User: The target is an Hpt domain-containing protein from Pacificibacter. Its helices present aromatic and aliphatic side chains among acidic and basic ones, so a nanobody must cover greasy surface without leaving buried charges unpaired. How does the starting design approach this?

Target sequence: MINKKHSQTAIEQKLAQTLERTKQRFIVDLNHKIAEIETIQILIQNETERQNALARLAFITHRFSGIAATLGLQSIGDCAAEIEQQIASFIQTPTQLSILSGRIEKLLDLMEDAIVKAL

Starting nanobody: QVQLQESGGGLVQAGGSLRLSCAASGNTSSIADMGWYRQAPGKEREFVAGIDGSRTFYADSVKGRFTISRDNAKNTVYLQMNSLKPEDTAVYYCAATLKYSPREYWGQGTQVTVSS

A model of the two together, with the target as the first chain:
């Protein structure tokens, strides 16, 4: 009984340590995406470039929504899922575009906050 | 480490077709998604297509003409390019994202030239 409990506790501590290291690596690597997402935020304001930029953003946010929550970055994952869902619902109006721009700004703020907090 | 090698580029007349391949090697079990990007002279690199599991994503400019597919057994992603136009002329880059990183790994690129 005692050996099983200590062995299970040691395994749980190792998994938690591995998850934390993985989270920290993911946060450091967010720097590689901030500039790309900032560029997308500009491009969606241009009618001729909007749809290509939205396709790229849907690909990025799909990836973020699938992994960030697993790493304990729930707010980033939830924001990314909202963005992906809005793109899938088709953006037709200036109001819908304004809402999307606000969500992108929120995502960027959350990413920057995570980077700063990890320093 | 993951290495990506593109192939299948070349010169083709407008209306023609090309099939690009991107073979991944090294630590391929860590790859989550793969995609294609392109860069024309004097322009910024732009997204073309991506695949994550069975989910595919396409730039609006290539929808209906290009198809991305993946052979997981060969660790290879393909871009079937049909109805090619001169504006598709670019260096095409393969990229991969690892399961636990937003960072992309890039191939060296393959030239596609579409003549009118």

Advisor: Every structure and binding outcome here comes from computation, not experiment. Numbering is sequential along each chain, with no antibody scheme.

The binder's framework F47 and CDR2 F57 flank target F59. In CDR3, P102 sits against target F26, D29, L30, K33 and F64. Binder D33, R55 and E104 form salt bridges with target R63, E84 and K33, respectively.

User: Does I to L at position 51 compromise recognition of the target?

Advisor: Yes, predicted recognition is compromised. Binder I51, in CDR2, only grazes target F59, and the leucine design cannot be placed reliably on the target. So slight a contact does not explain the loss. The starting design remains the running best.

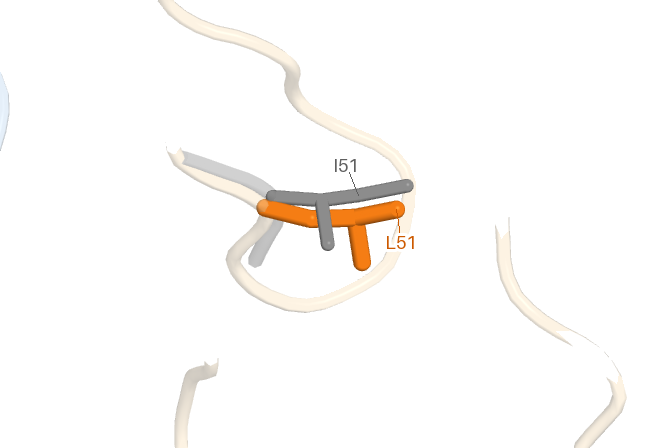
I to L at position 51, with no target residue near enough to draw; close-ups show old side chains in gray, new ones in orange and target residues in blue. The close-ups each come from a single predicted structure, whose polar contacts are dashed; a bond that most other predictions lack is treated as absent in the text.

User: What's the effect of P to Y at position 102 on binding?

Advisor: Strongly negative, by prediction. Proline nestles against target F26, L30 and F64, whereas tyrosine yields no convincing complex. Its large, polar-tipped ring probably does not fit this hydrophobic pocket, and the replacement is dropped.

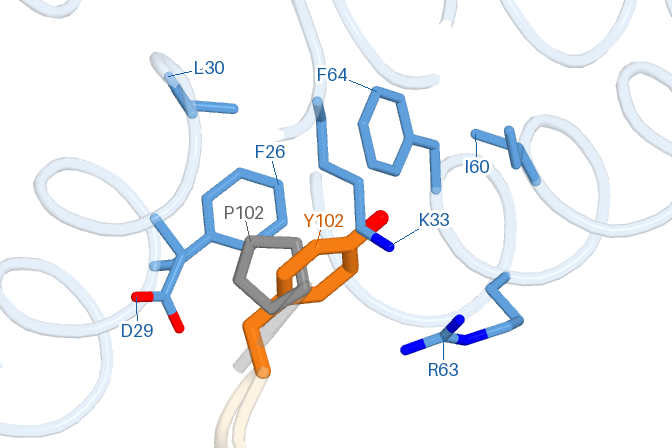
P to Y at position 102, with target F26, L30, K33 and F64.

User: Does K to S at position 99 make a better or a worse binder?

Advisor: A far worse predicted binder. K99, in CDR3, hydrogen bonds to target R63 through its backbone, and with serine no dependable binding mode emerges. Serine has the same backbone groups, so that bond alone does not explain the result. Lysine stays.

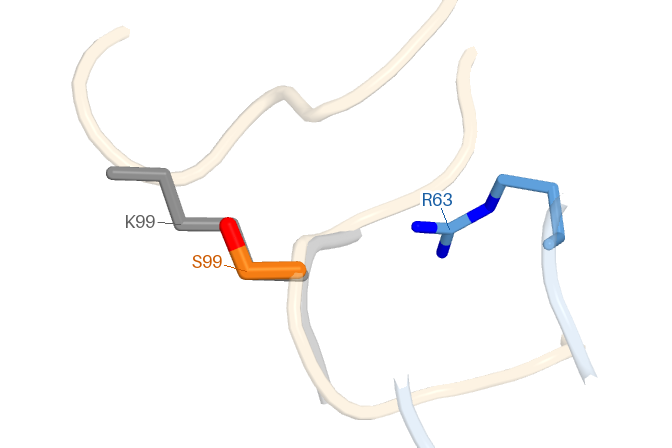
K to S at position 99, with target R63.

User: Does D to T at position 33 compromise recognition?

Advisor: No, predicted recognition improves. This CDR1 position keeps its packing against target F59 and gives up its salt bridge to target R63, which pairs with binder D52 instead. Threonine may suit the aromatic neighbor better than a charged carboxylate does. This design becomes the running best.

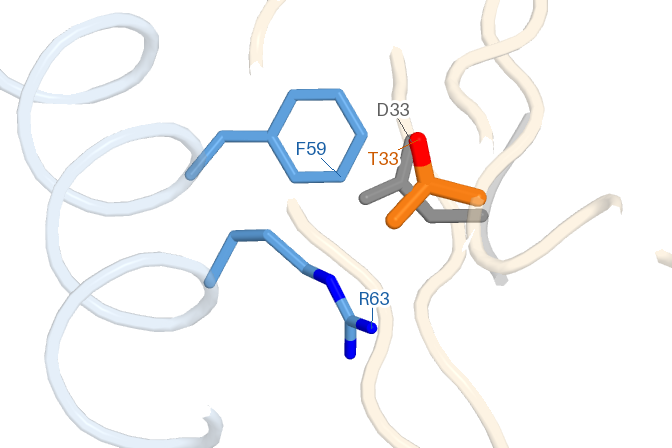
D to T at position 33, with target F59 and R63.

User: What's the effect of combining S to T at position 101, P to K at position 102 and E to Y at position 104?

Advisor: Strongly negative in the prediction. In the running best, binder S101 hydrogen bonds to target D29, P102 fills the pocket, and E104 pairs with target K33 and R56. The new design has no reliable placement. Burying lysine or losing the salt bridges could be costly, but the causes cannot be separated. None is kept.

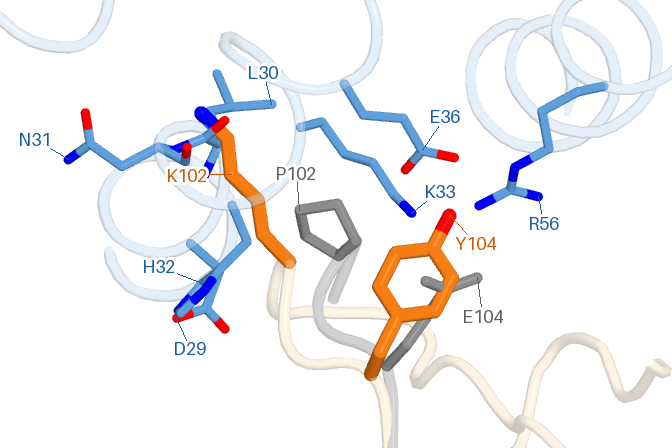
P to K at position 102 and E to Y at position 104, overlaid on the earlier pose, with target L30, K33, E36 and R56.

User: Do S to G at position 101, P to L at position 102 and R to E at position 103 make a better or a worse binder?

Advisor: Neither; predicted binding stays comparable. Glycine loses serine's hydrogen bond to target D29, while leucine keeps the pocket contacts and adds backbone hydrogen bonds to target D29 and K33. Position 103 trades packing on target H32 for a backbone bond to D29, at the price of bringing two acids close. Gains and losses may cancel, and the running best stands.

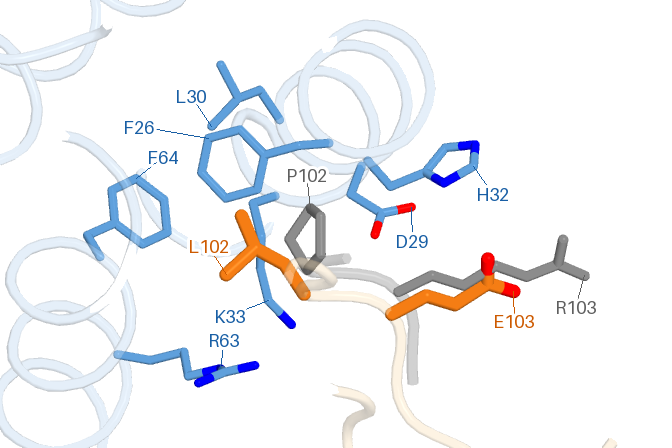
P to L at position 102 and R to E at position 103, with target F26, D29, H32 and K33.

User: Do F to M at position 57, Y to W at position 58 and P to K at position 102 compromise recognition?

Advisor: Yes, severely, according to the prediction. Binder F57 lies against target A58, F59 and H62, while binder Y58 just brushes target A55. After the replacements, no credible complex forms. Losing the F57 ring and putting charge in the pocket are both plausible causes, though neither is isolated. The design is set aside.

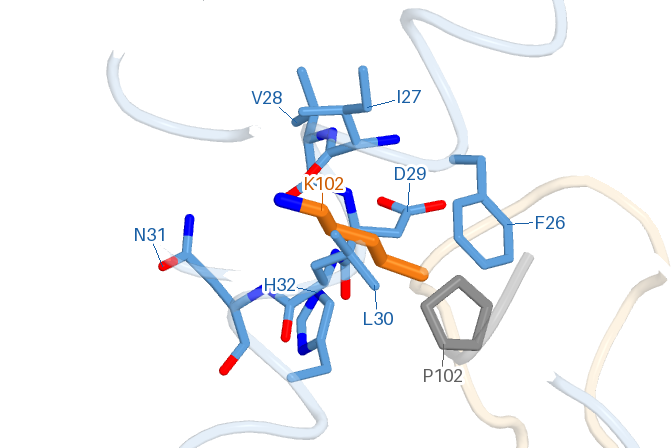
P to K at position 102, overlaid on the earlier pose, with target F26, D29 and L30.

User: What's the effect of D to N at position 52, S to I at position 101 and R to I at position 103?

Advisor: Strongly negative for predicted binding. Binder D52 packs against target H62 and pairs with R63, while binder S101 and R103 meet target D29 and H32. The replacements remove two charges and a hydroxyl, and the placement becomes uncertain. Lost polar partnerships may be responsible. The running best is unchanged.

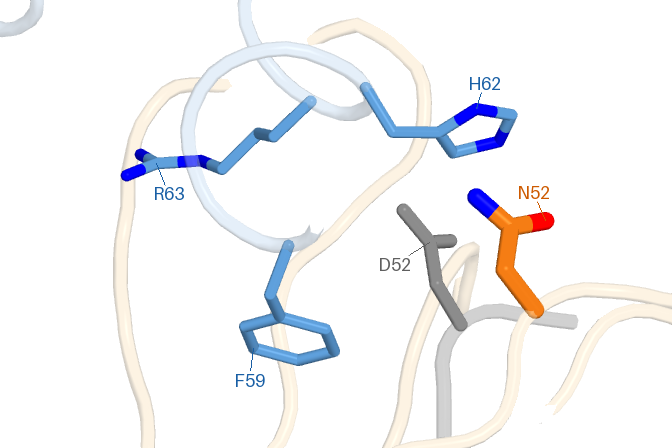
D to N at position 52, with target F59, H62 and R63.

User: Is the binder better or worse with I to L at position 51, P to V at position 102 and E to D at position 104?

Advisor: A better binder, as modelled. Valine reaches the same pocket residues as proline. The shorter acid at position 104 keeps the salt bridge to target K33, loses the one to R56 and remains near target E36. Binder L98 and S101 gain backbone hydrogen bonds to target R63, which no longer pairs with binder D52.

Binder L51 still hardly meets target F59 and is unfavorable alone, so the CDR3 replacements may be settling the loop, although no design isolates them. All three enter the running best.

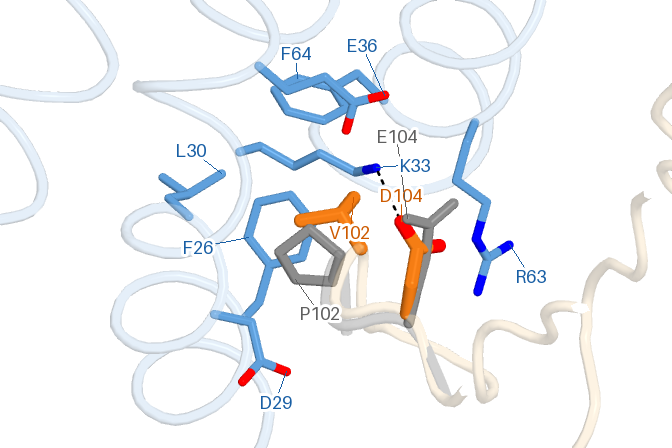
P to V at position 102 and E to D at position 104, with target F26, L30, K33, E36 and F64.

User: Does D to A at position 52 compromise recognition?

Advisor: Yes, computed recognition falls sharply. Aspartate rests against target H62, whereas alanine only skims H62 and F59. Even without its salt bridge, aspartate seems to offer a reach and polarity that a methyl group cannot. It is retained.

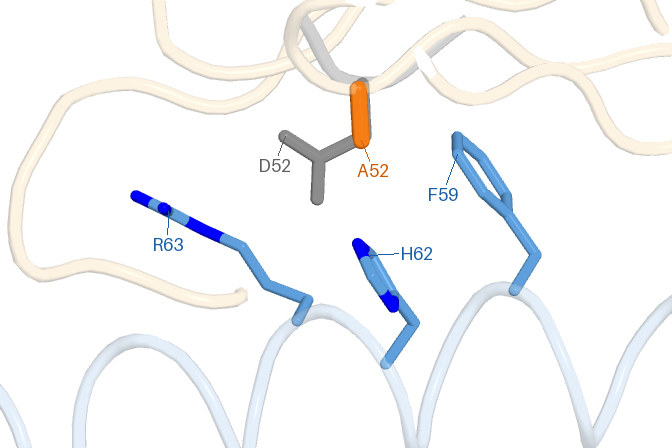
D to A at position 52, with target F59, H62 and R63.

User: What's the effect of Y to F at position 100?

Advisor: Neutral, by prediction. Both rings lie against target T22, I67 and L71, suggesting that the hydroxyl adds little on this largely nonpolar patch. The running best keeps tyrosine.

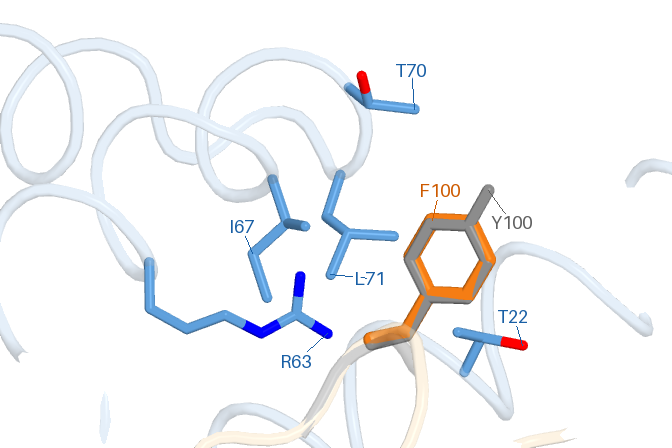
Y to F at position 100, with target T22, I67 and L71.

User: Does D to L at position 52 give a better or a worse binder?

Advisor: A far worse one is predicted. Aspartate's contact with target H62 gives way to a complex too uncertain to interpret. Leucine is similarly branched but nonpolar, so filling space beside target H62 and R63 is apparently not enough. Aspartate stays.

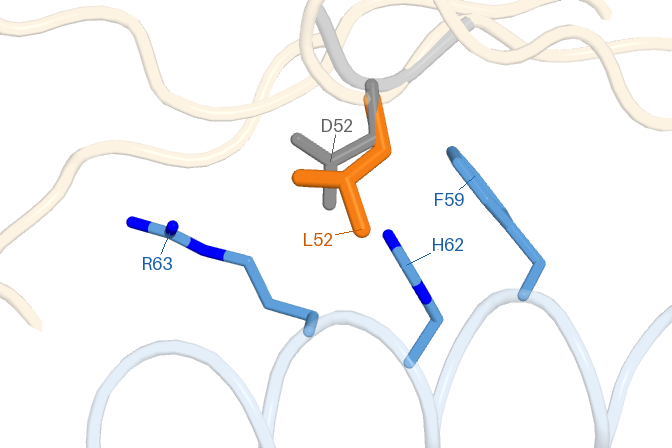
D to L at position 52, overlaid on the earlier pose, with target F59, H62 and R63.

User: Does G to R at position 50 compromise recognition?

Advisor: Yes, modelled recognition suffers greatly. This CDR2 glycine scarcely touches target F59. Arginine packs against that ring, but binder F47 loses target R56 and F59, and binder D52 loses target H62. The long side chain probably crowds its neighbors off the helix, so its new contact comes at a high cost. Glycine is kept.

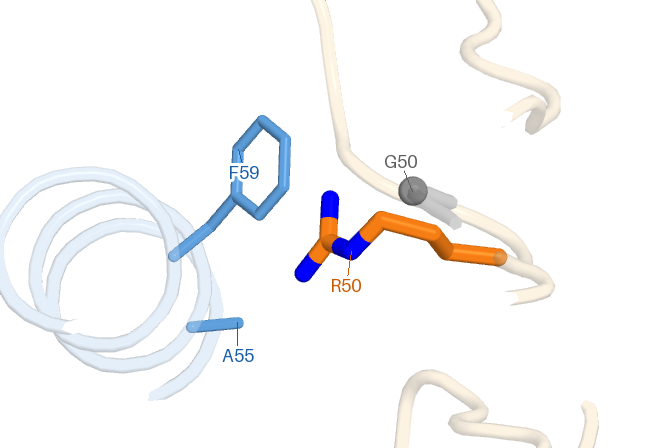
G to R at position 50, with target A55 and F59.

User: What's the effect of K to P at position 99 on binding?

Advisor: Positive, in the prediction. Lysine in the running best only grazes target R63, and proline lightly touches R25 and R63. Elsewhere, binder T33 gains packing on target R63 and binder F47 gains a backbone hydrogen bond to target N52, which loses its contacts with binder A59, D60 and S61.

Proline restricts the backbone and may hold CDR3 in a useful shape, which the more flexible serine would not do. This design becomes the running best.

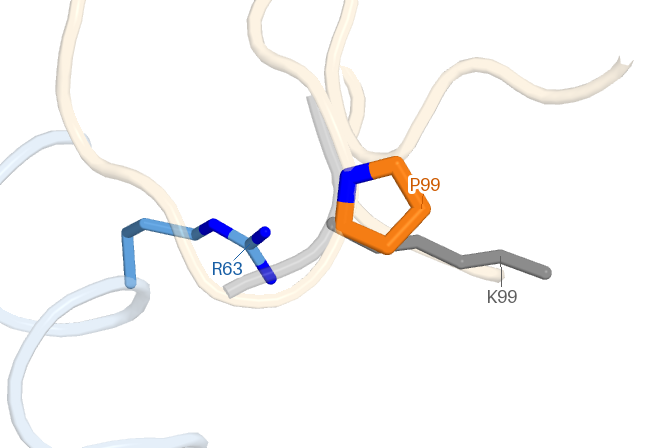
K to P at position 99, with target R63.

User: Do G to R at position 35, G to A at position 50 and L to P at position 51 make a better or a worse binder?

Advisor: A far worse binder, as computed. All three original residues sit at the edge of contact with target F59, and the new design finds no trustworthy placement. Added bulk may crowd that ring, or proline may distort the binder's strand; the combination leaves this open. None is carried forward.

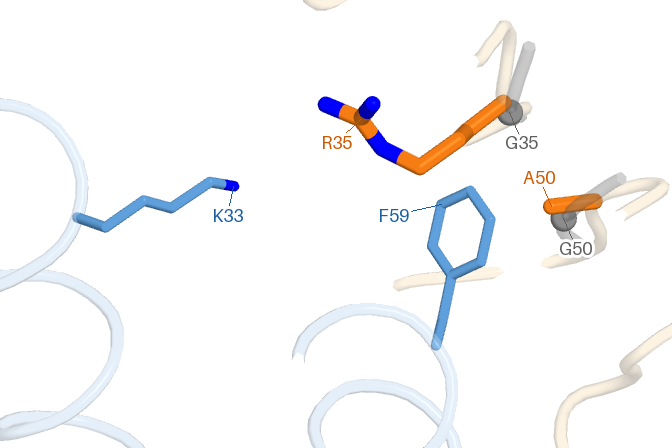
G to R at position 35 and G to A at position 50, overlaid on the earlier pose, with target K33 and F59.

User: Does S to V at position 101 compromise recognition?

Advisor: Yes, the predicted loss is large. Valine keeps the backbone bond to target R63 and packs against R25, but has no hydroxyl for target D29. Binder V102 also loses target L30, and the contacts at target N52 revert to their earlier arrangement. Since glycine is tolerated here in one combination, branching that disturbs the loop may matter alongside the lost bond. Serine stays.

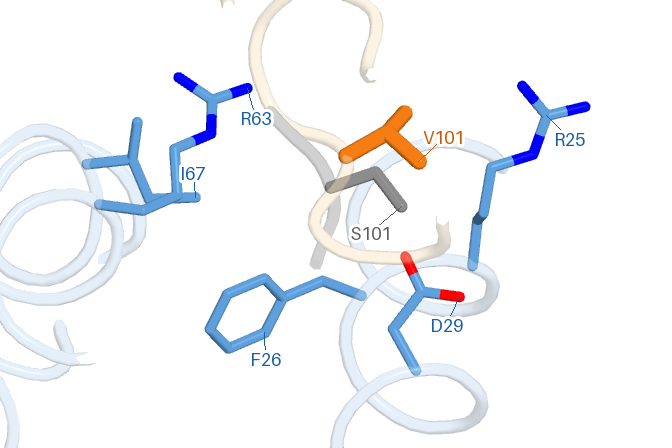
S to V at position 101, with target R25, D29 and R63.

User: What's the effect of D to S at position 52?

Advisor: Strongly negative for expected binding. Aspartate's packing on target H62 dwindles to glancing contacts with H62 and F59, and the backbone bond to target N52 shifts from binder F47 to D60. Serine is polar, but probably too short to substitute, and it lacks the charge. The running best holds.

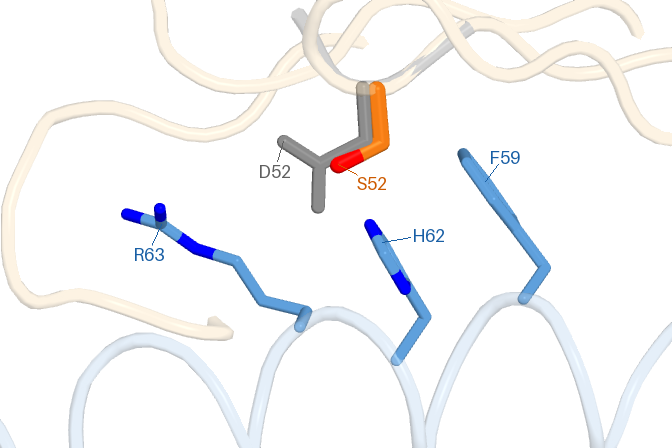
D to S at position 52, with target F59, H62 and R63.

User: Which design is best overall, and what does this target want from a binder?

Advisor: The best carries D to T at position 33, I to L at position 51, K to P at position 99, P to V at position 102 and E to D at position 104. It is predicted to bind far better than the start, with a confidently modelled interface.

Final sequence: QVQLQESGGGLVQAGGSLRLSCAASGNTSSIATMGWYRQAPGKEREFVAGLDGSRTFYADSVKGRFTISRDNAKNTVYLQMNSLKPEDTAVYYCAATLPYSVRDYWGQGTQVTVSS

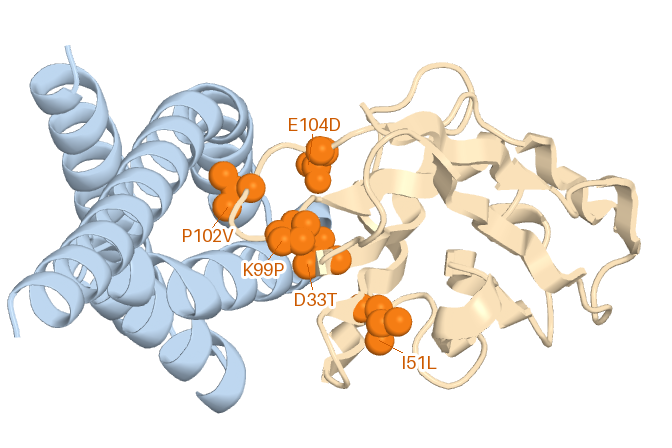
The whole final complex, with the target in pale blue, the binder in pale orange and side chains that differ from the start as orange spheres.

Around target F59 and H62, the predictions favor threonine at binder position 33 and aspartate at 52, where alanine, leucine and serine each fare far worse. Aromatic binder F47 and F57 cover this surface, while binder Y37 meets target R56 and binder R55 pairs with target E84, though none of these four is replaced alone.

In CDR3, they favor a modest nonpolar side chain at position 102 against target F26, L30 and F64, proline at 99, and either tyrosine or phenylalanine at 100. Serine at 101 bonds to target D29 and joins binder L98 in backbone bonds to target R63, while an acid at 104 pairs with target K33.

The predictions argue against arginine in place of glycine at binder position 50, serine at 99, valine at 101 and tyrosine at 102. Threonine or isoleucine at 101 and lysine at 102 also look unfavorable, although that evidence comes only from combined replacements.